The target is an acetyltransferase from a Gammaproteobacteria bacterium.

Target sequence: MLLKLTESDYLVEVLEIEELLDPTQAAFTGRLNVGEEMPEADKFIKQQVCFPSGEPLPRCWRDAHYRDHELERDD

Starting minibinder sequence: SRKRRIERKFERRLRRHRKVYAKVMRVFGRWAKRTLKNGRITREDARETKRLILATMQSDLQMIINDYLRAQ

Co-folded model of the target and the binder:
């Protein structure tokens, strides 16, 4: 699964999908996709990446509290 | 030969892509089930997230195909 660095044309392969989807993780384990070379795994900050289309990552992957006002009820 | 090396690389990337796709959909399924149950996301957010993941996996596949065609 390839994501894009927001400020460049470089692609990042996601190695740990669970980290990407988990909003309590600010970063995920990935690897730069530089042609046929496979650099070592590294951490990438979620704010530094987007989808290859340029769309931002969903807030529900970046913010554990994005619905907190909606979830607070007088029960 | 160079042609056989190009074809083997393409087949290896396709096999890896299939494995990655299966893992991604499994992880997404668990995540969606958990986060819908606890109310952390809406059903609309889950559908949109699935669409983005599928579009990304298709983009990955297209890159593999394009690289193969370019190498020929």
């Amino acid at each position: 699964m390839l994501l894009k660095l927001t400020e460049s044309d470089y692609l990042v392969e996601v190695l740990e999908i669970e980290e990407l989807l988990d909003p309590t993780q600010a970063a995920f384990t990935g690897r730069l996709n530089v042609g046929e070379e496979m650099p070592e795994a590294d951490k990438f900050i979620k704010q530094q990446v987007c989808f290859p289309s340029g769309e931002p990552l969903p807030r529900c992957w970046r913010d554990a509290h994005y619905r907190d006002h909606e979830l607070e009820r007088d029960d | 030969s160079r042609k056989r090396r190009i074809e083997r690389k393409f087949e290896r990337r396709l096999r890896r892509h299939r494995k990655v796709y299966a893992k991604v959909m499994r992880v997404f399924g668990r995540w969606a089930k958990r986060t819908l149950k606890n109310g952390r996301i809406t059903r609309e957010d889950a559908r949109e997230t699935k669409r983005l993941i599928l579009a990304t996996m298709q983009s990955d596949l297209q890159m593999i195909i394009n690289d193969y065609l370019r190498a020929q």

All structures and effects on binding here are predictions, drawn from a computed model of the interface rather than from measurement.

What does K33R, in the binder's first helix, do to binding?

Result: The variant is expected to bind about as well as the parent, which is retained. Neither lysine nor arginine makes lasting contact with the target here, and the positive charge is preserved.

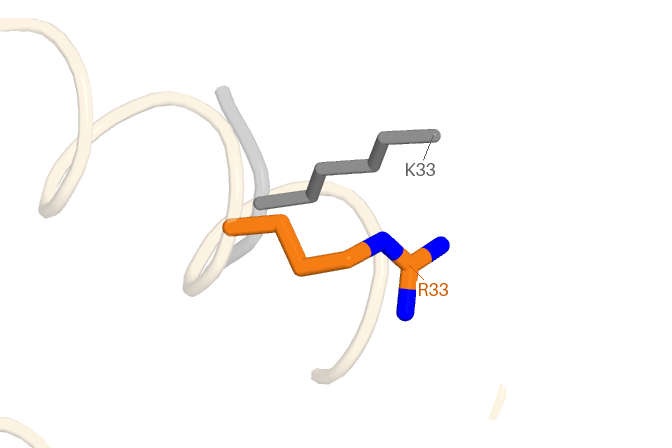
K33R, with the old side chain gray and the new one orange; target residues, blue in these close-ups, are too distant to appear. These views use one predicted model apiece and draw its polar contacts as dashes; the description keeps to bonds found in a majority of the models.

How does the same exchange fare at K23R, also in the first helix?

Result: No real change in binding is predicted, and the parent stays. Lys23 only grazes the target's Leu15, and arginine brushes Leu15 and Ile17, apparently too lightly to matter.

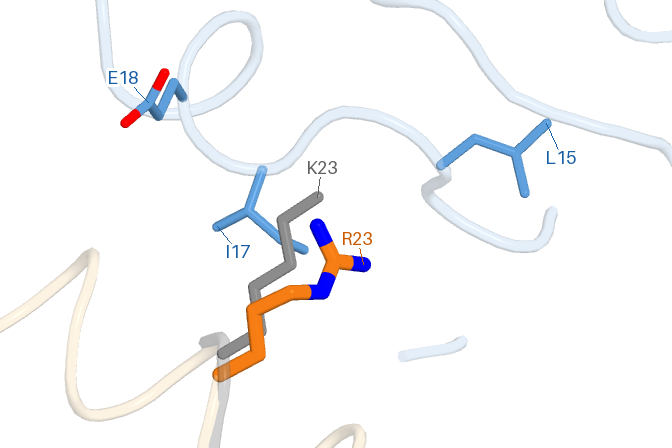
K23R beside the target's Leu15, Ile17 and Glu18.

What follows from V24M + L52Y, one substitution in each helix?

Result: This variant is expected to be a much weaker binder and is dropped. In the parent, Val24 rests against the target's Met1 and Ile17, and Leu52 against its Phe51 and Pro58. The variant cannot be placed reliably on the target. Larger side chains may crowd these nonpolar patches, but either substitution could be responsible.

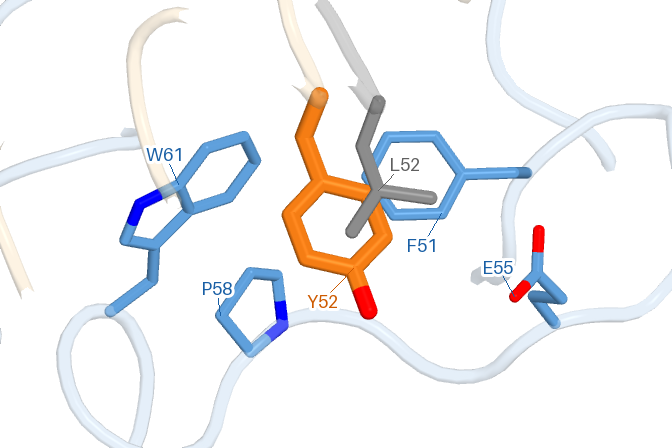
L52Y with the target's Phe51, Glu55, Pro58 and Trp61.

What about R40M + I53K, in the binder's loop and second helix?

Result: A much weaker binder is expected, with no dependable bound arrangement, so the parent stands. Arg40 hydrogen-bonds to the target's Tyr66 through its backbone, which methionine could also do. Ile53 lies against the target's Trp61, where lysine would bring charge into a nonpolar contact. That is a plausible cause, though the substitutions are not tested separately.

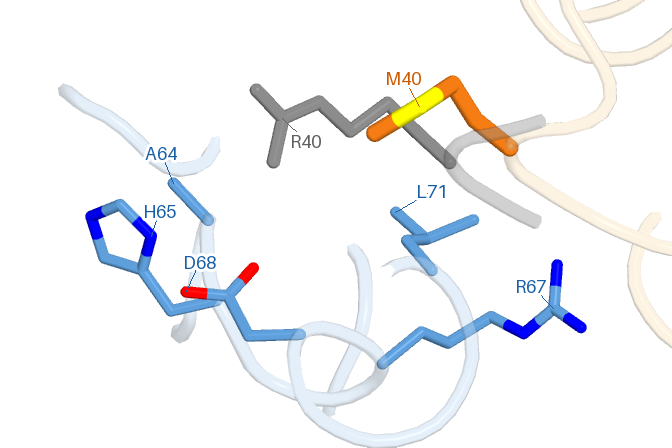
R40M, overlaid on the parent's pose, near the target's Ala64, His65, Arg67, Asp68 and Leu71.

How does K50E, a charge reversal in the second helix, affect binding?

Result: The variant is expected to be a stronger binder and becomes the parent. Neither Lys50 nor Glu50 touches the target consistently, so contacts do not explain the gain. Glutamate might ease repulsion within this very positively charged binder.

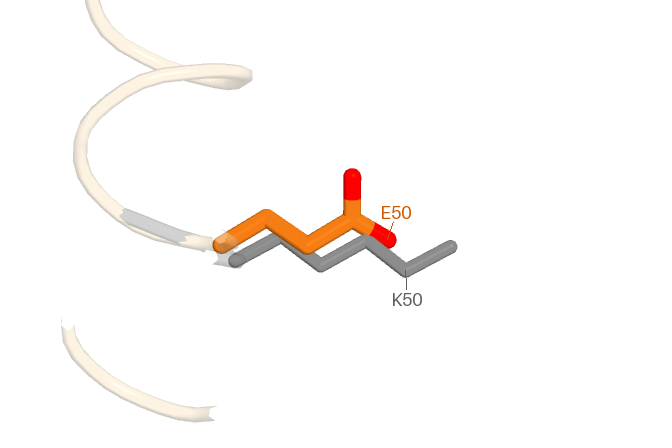
K50E, with no target residue near enough to draw.

What happens with D60L, further along the second helix?

Result: Binding is predicted to be far weaker, and the substitution is discarded. Asp60 nestles against the target's Met1 and Leu2 and hydrogen-bonds to their backbone. Leucine is similar in size but cannot form those bonds, and no reliable pose emerges. The carboxylate probably anchors this end of the binder.

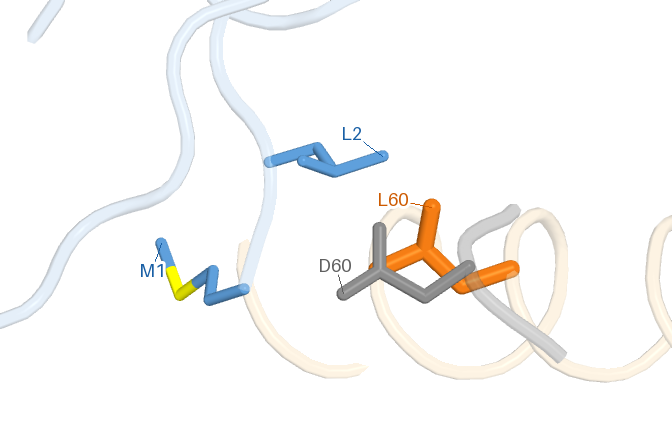
D60L next to the target's Met1 and Leu2.

How does L52H, in the second helix, compare with the parent?

Result: It is expected to be a weaker binder and is not kept. Leu52 in the current parent lies against the target's Phe51 and Glu55, and histidine reaches both. A close approach between the binder's Glu48 and the target's Glu55, presumably repulsive, disappears without rescuing the variant. A flat, polar ring may suit this patch less well than leucine.

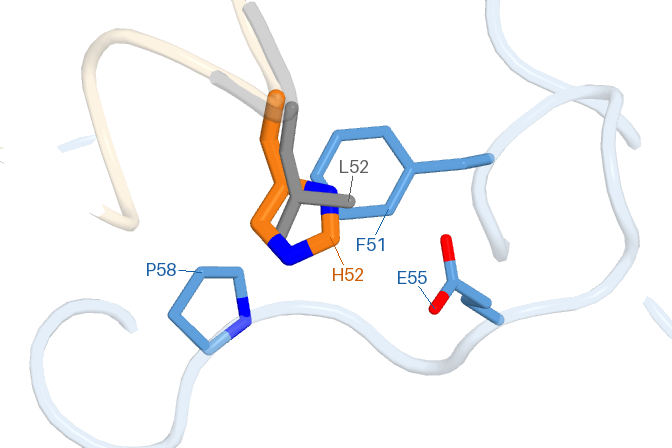
L52H with the target's Phe51, Glu55 and Pro58.

What does I41F do in the binder's loop?

Result: The expectation is a weaker binder, so Ile41 stays. Phenylalanine still meets the target's Cys60, as isoleucine does, but the binder's Trp31 loses contact with that cysteine and its Thr56 leaves the target's Pro52. The bulky ring may shift how the binder sits.

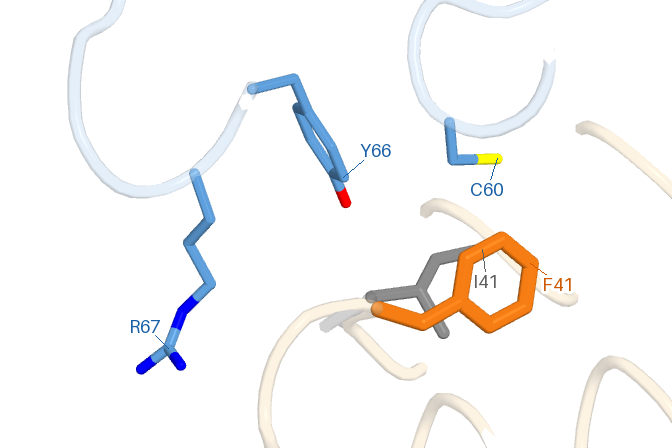
I41F near the target's Cys60, Tyr66 and Arg67.

How does the isomer exchange L52I fare?

Result: This variant is expected to be a weaker binder, leaving the parent in place. Isoleucine keeps the target's Phe51 but loses Glu55, and the binder's Glu48 also moves away from Glu55. The target's Pro52 trades the binder's Thr56 for Met63, which loses the target's Leu2. Branching nearer the backbone seems to alter the fit, suggesting that shape matters as well as hydrophobicity.

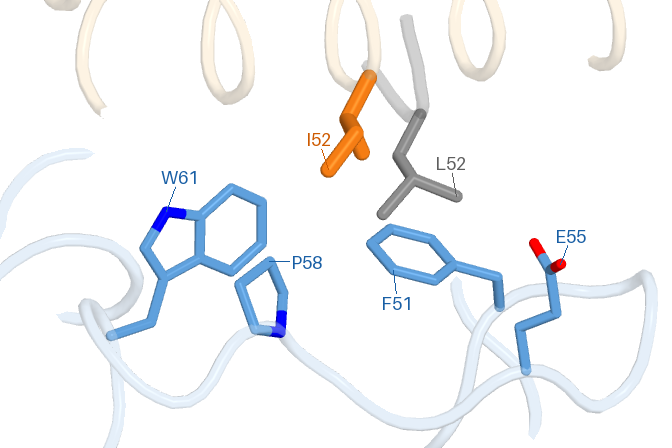
L52I with the target's Phe51, Glu55, Pro58 and Trp61.

What is the effect of D45S, early in the second helix?

Result: Weaker binding is predicted, and Asp45 is retained. Aspartate hydrogen-bonds to the target's Tyr66, whereas the shorter serine hardly reaches it. The binder's Thr42 and Thr56 also lose their respective contacts with the target's Arg67 and Pro52, so the bond may steady more than its immediate surroundings.

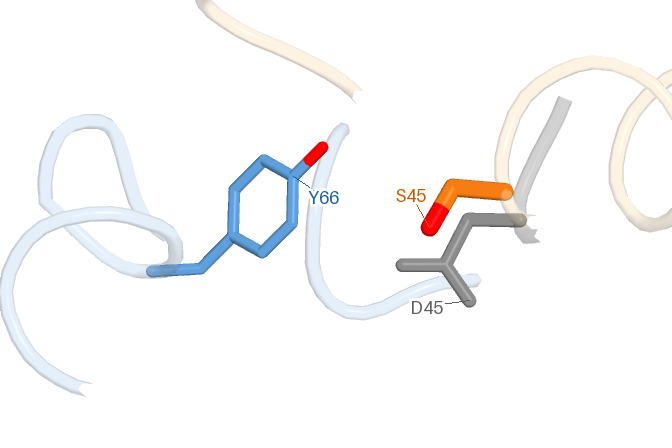
D45S beside the target's Tyr66.

What comes of G39E + L52M, in the loop and second helix?

Result: The pair is expected to make a weaker binder and is set aside. Glu39 preserves glycine's backbone hydrogen bond to the target's Arg67, and Met52 meets the target's Phe51 and Glu55 as leucine does. The contacts therefore neither explain the decline nor single out a substitution.

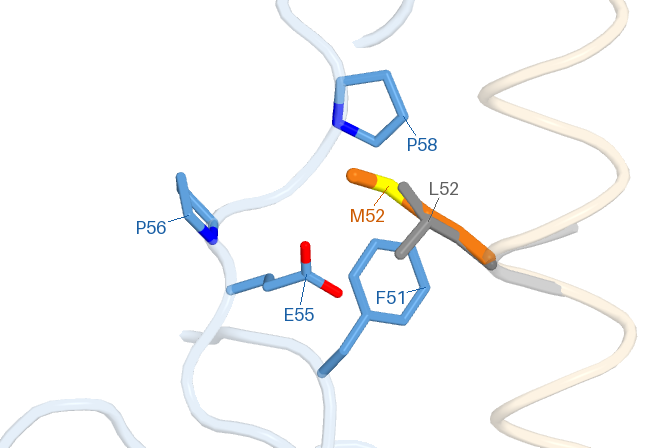
L52M with the target's Phe51, Glu55, Pro56 and Pro58.

How does the loop respond to I41Q?

Result: A weaker binder is expected, and the parent is unchanged. Glutamine maintains contact with the target's Cys60, but the binder's Trp31 comes away from both Cys60 and Trp61 of the target. Together with I41F, this suggests that a compact, nonpolar side chain at position 41 helps seat Trp31.

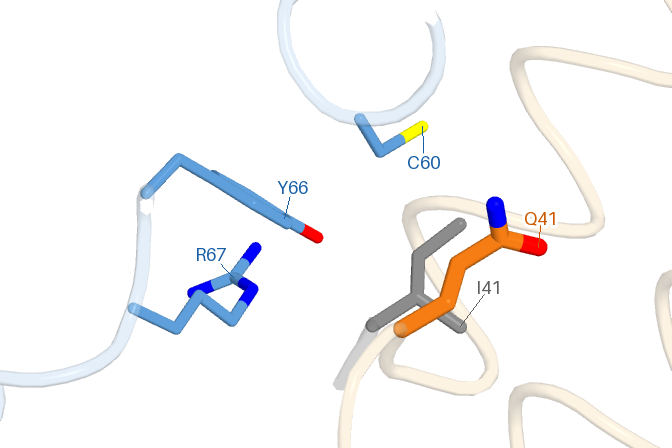
I41Q near the target's Cys60, Tyr66 and Arg67.

What does R30K, in the first helix, change?

Result: Predicted binding is essentially the same, and the parent is kept. Arg30 forms a salt bridge with the target's Glu18, while lysine finds no steady partner. The binder's Met63 also loses the target's Leu2. The salt bridge appears dispensable, perhaps because water competes for both charges.

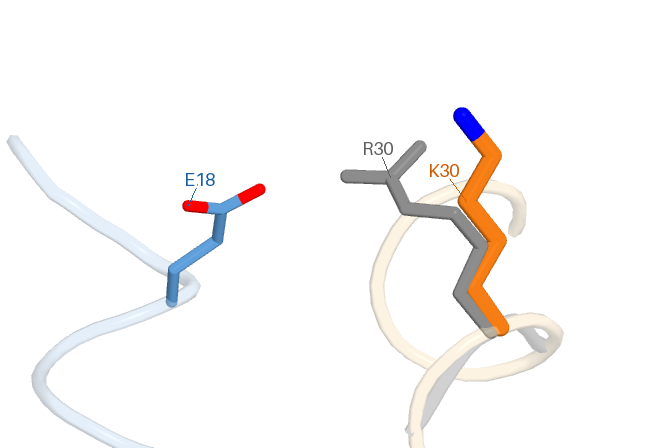
R30K beside the target's Glu18.

How does R30Q + L52S, with a substitution in each helix, perform?

Result: It is expected to be a much weaker binder and is not carried forward. Gln30 lacks the salt bridge to the target's Glu18, and little Ser52 touches the target's Phe51 but not Glu55. The binder's Tyr21 gains contact with the target's Met1, but Met57 and Asp60 stop packing against it, and Met63 leaves the target's Leu2. Since R30K tolerates losing the bridge, serine is the likelier cause, although glutamine also removes a charge.

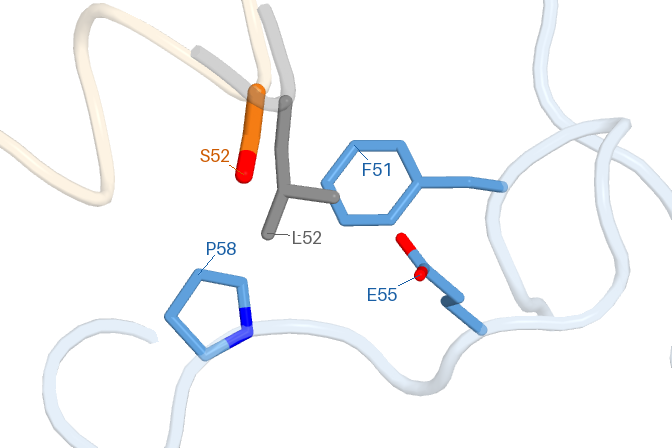
L52S with the target's Phe51, Glu55 and Pro58.

What results from K3E + T49S, in the first and second helices?

Result: The variant is expected to be a much stronger binder and becomes the parent. Thr49 lies against the target's Trp61; serine keeps that contact and adds a hydrogen bond to it. Shedding a methyl group may let the hydroxyl turn toward the indole NH. Position 3 has no steady target contact before or after, but its charge reversal resembles K50E, so neither substitution can take sole credit.

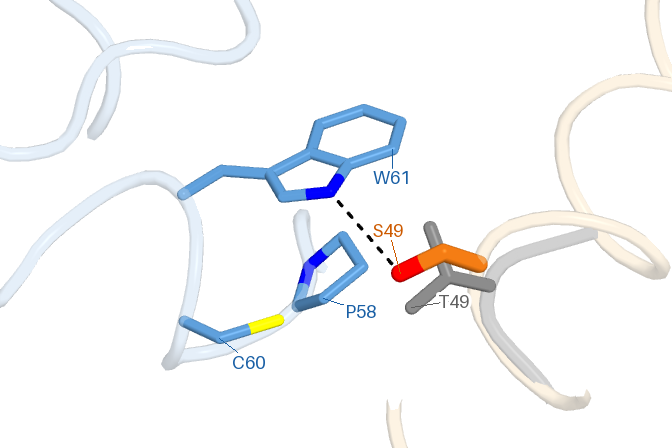
T49S with the target's Pro58, Cys60 and Trp61.

What happens with G39K + I53F, in the loop and second helix?

Result: This variant is expected to be a weaker binder, so the parent remains. Lys39 keeps the backbone hydrogen bond to the target's Arg67, and the binder's Ile41 adds another. Where Ile53 touches only the target's Trp61, phenylalanine also reaches Met1, Ile17 and Leu21. However, the binder's Trp31 loses its hydrogen bond to the Leu21 backbone, and its Thr56 leaves the target's Pro52. The ring may displace its neighbours, though losing the flexible glycine could also contribute.

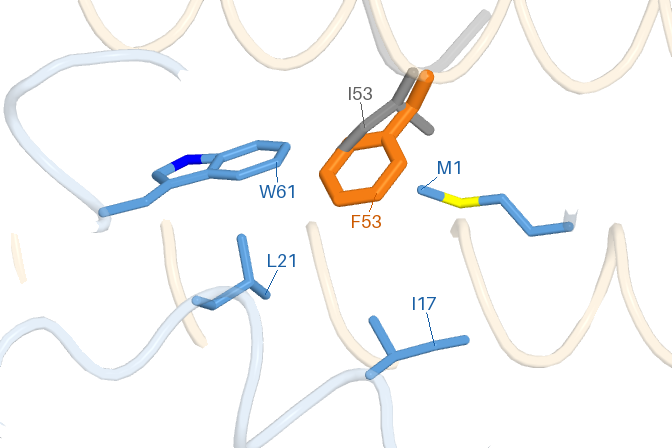
I53F among the target's Met1, Ile17, Leu21 and Trp61.

The best design overall carries K3E + T49S + K50E. It has a confidently modelled interface and is expected to be a much stronger binder than the starting design.

Final sequence: SRERRIERKFERRLRRHRKVYAKVMRVFGRWAKRTLKNGRITREDARESERLILATMQSDLQMIINDYLRAQ

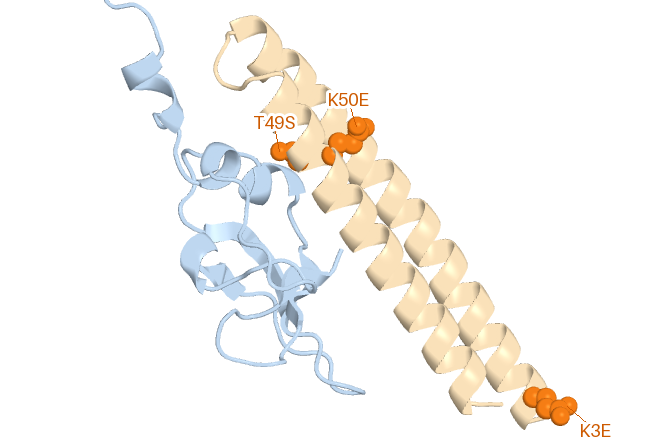
The final complex, with the target pale blue, the binder pale orange and the substituted side chains as orange spheres.

For this target, the predictions favor well-fitted nonpolar contacts secured by hydrogen bonds. On the binder, they favor leucine at 52 against the target's Phe51, Glu55 and Pro58, and isoleucine at 41 against its Cys60. Binder Val24 and Ile53, changed only in paired substitutions, cover the target's Met1, Ile17 and Trp61. Binder Trp31, never substituted, meets the target's Leu21 and Trp61.

The favored polar residues are Asp60 for the backbone of the target's Met1 and Leu2, Asp45 for its Tyr66, and probably Ser49 for its Trp61. Away from the interface, glutamate is favored over lysine at binder position 50, and possibly at 3, while lysine and arginine appear interchangeable at 23, 30 and 33. The predictions argue against removing either aspartate's hydrogen bonds, reshaping Leu52, or placing bulky or polar side chains at 41 and, less certainly, 53.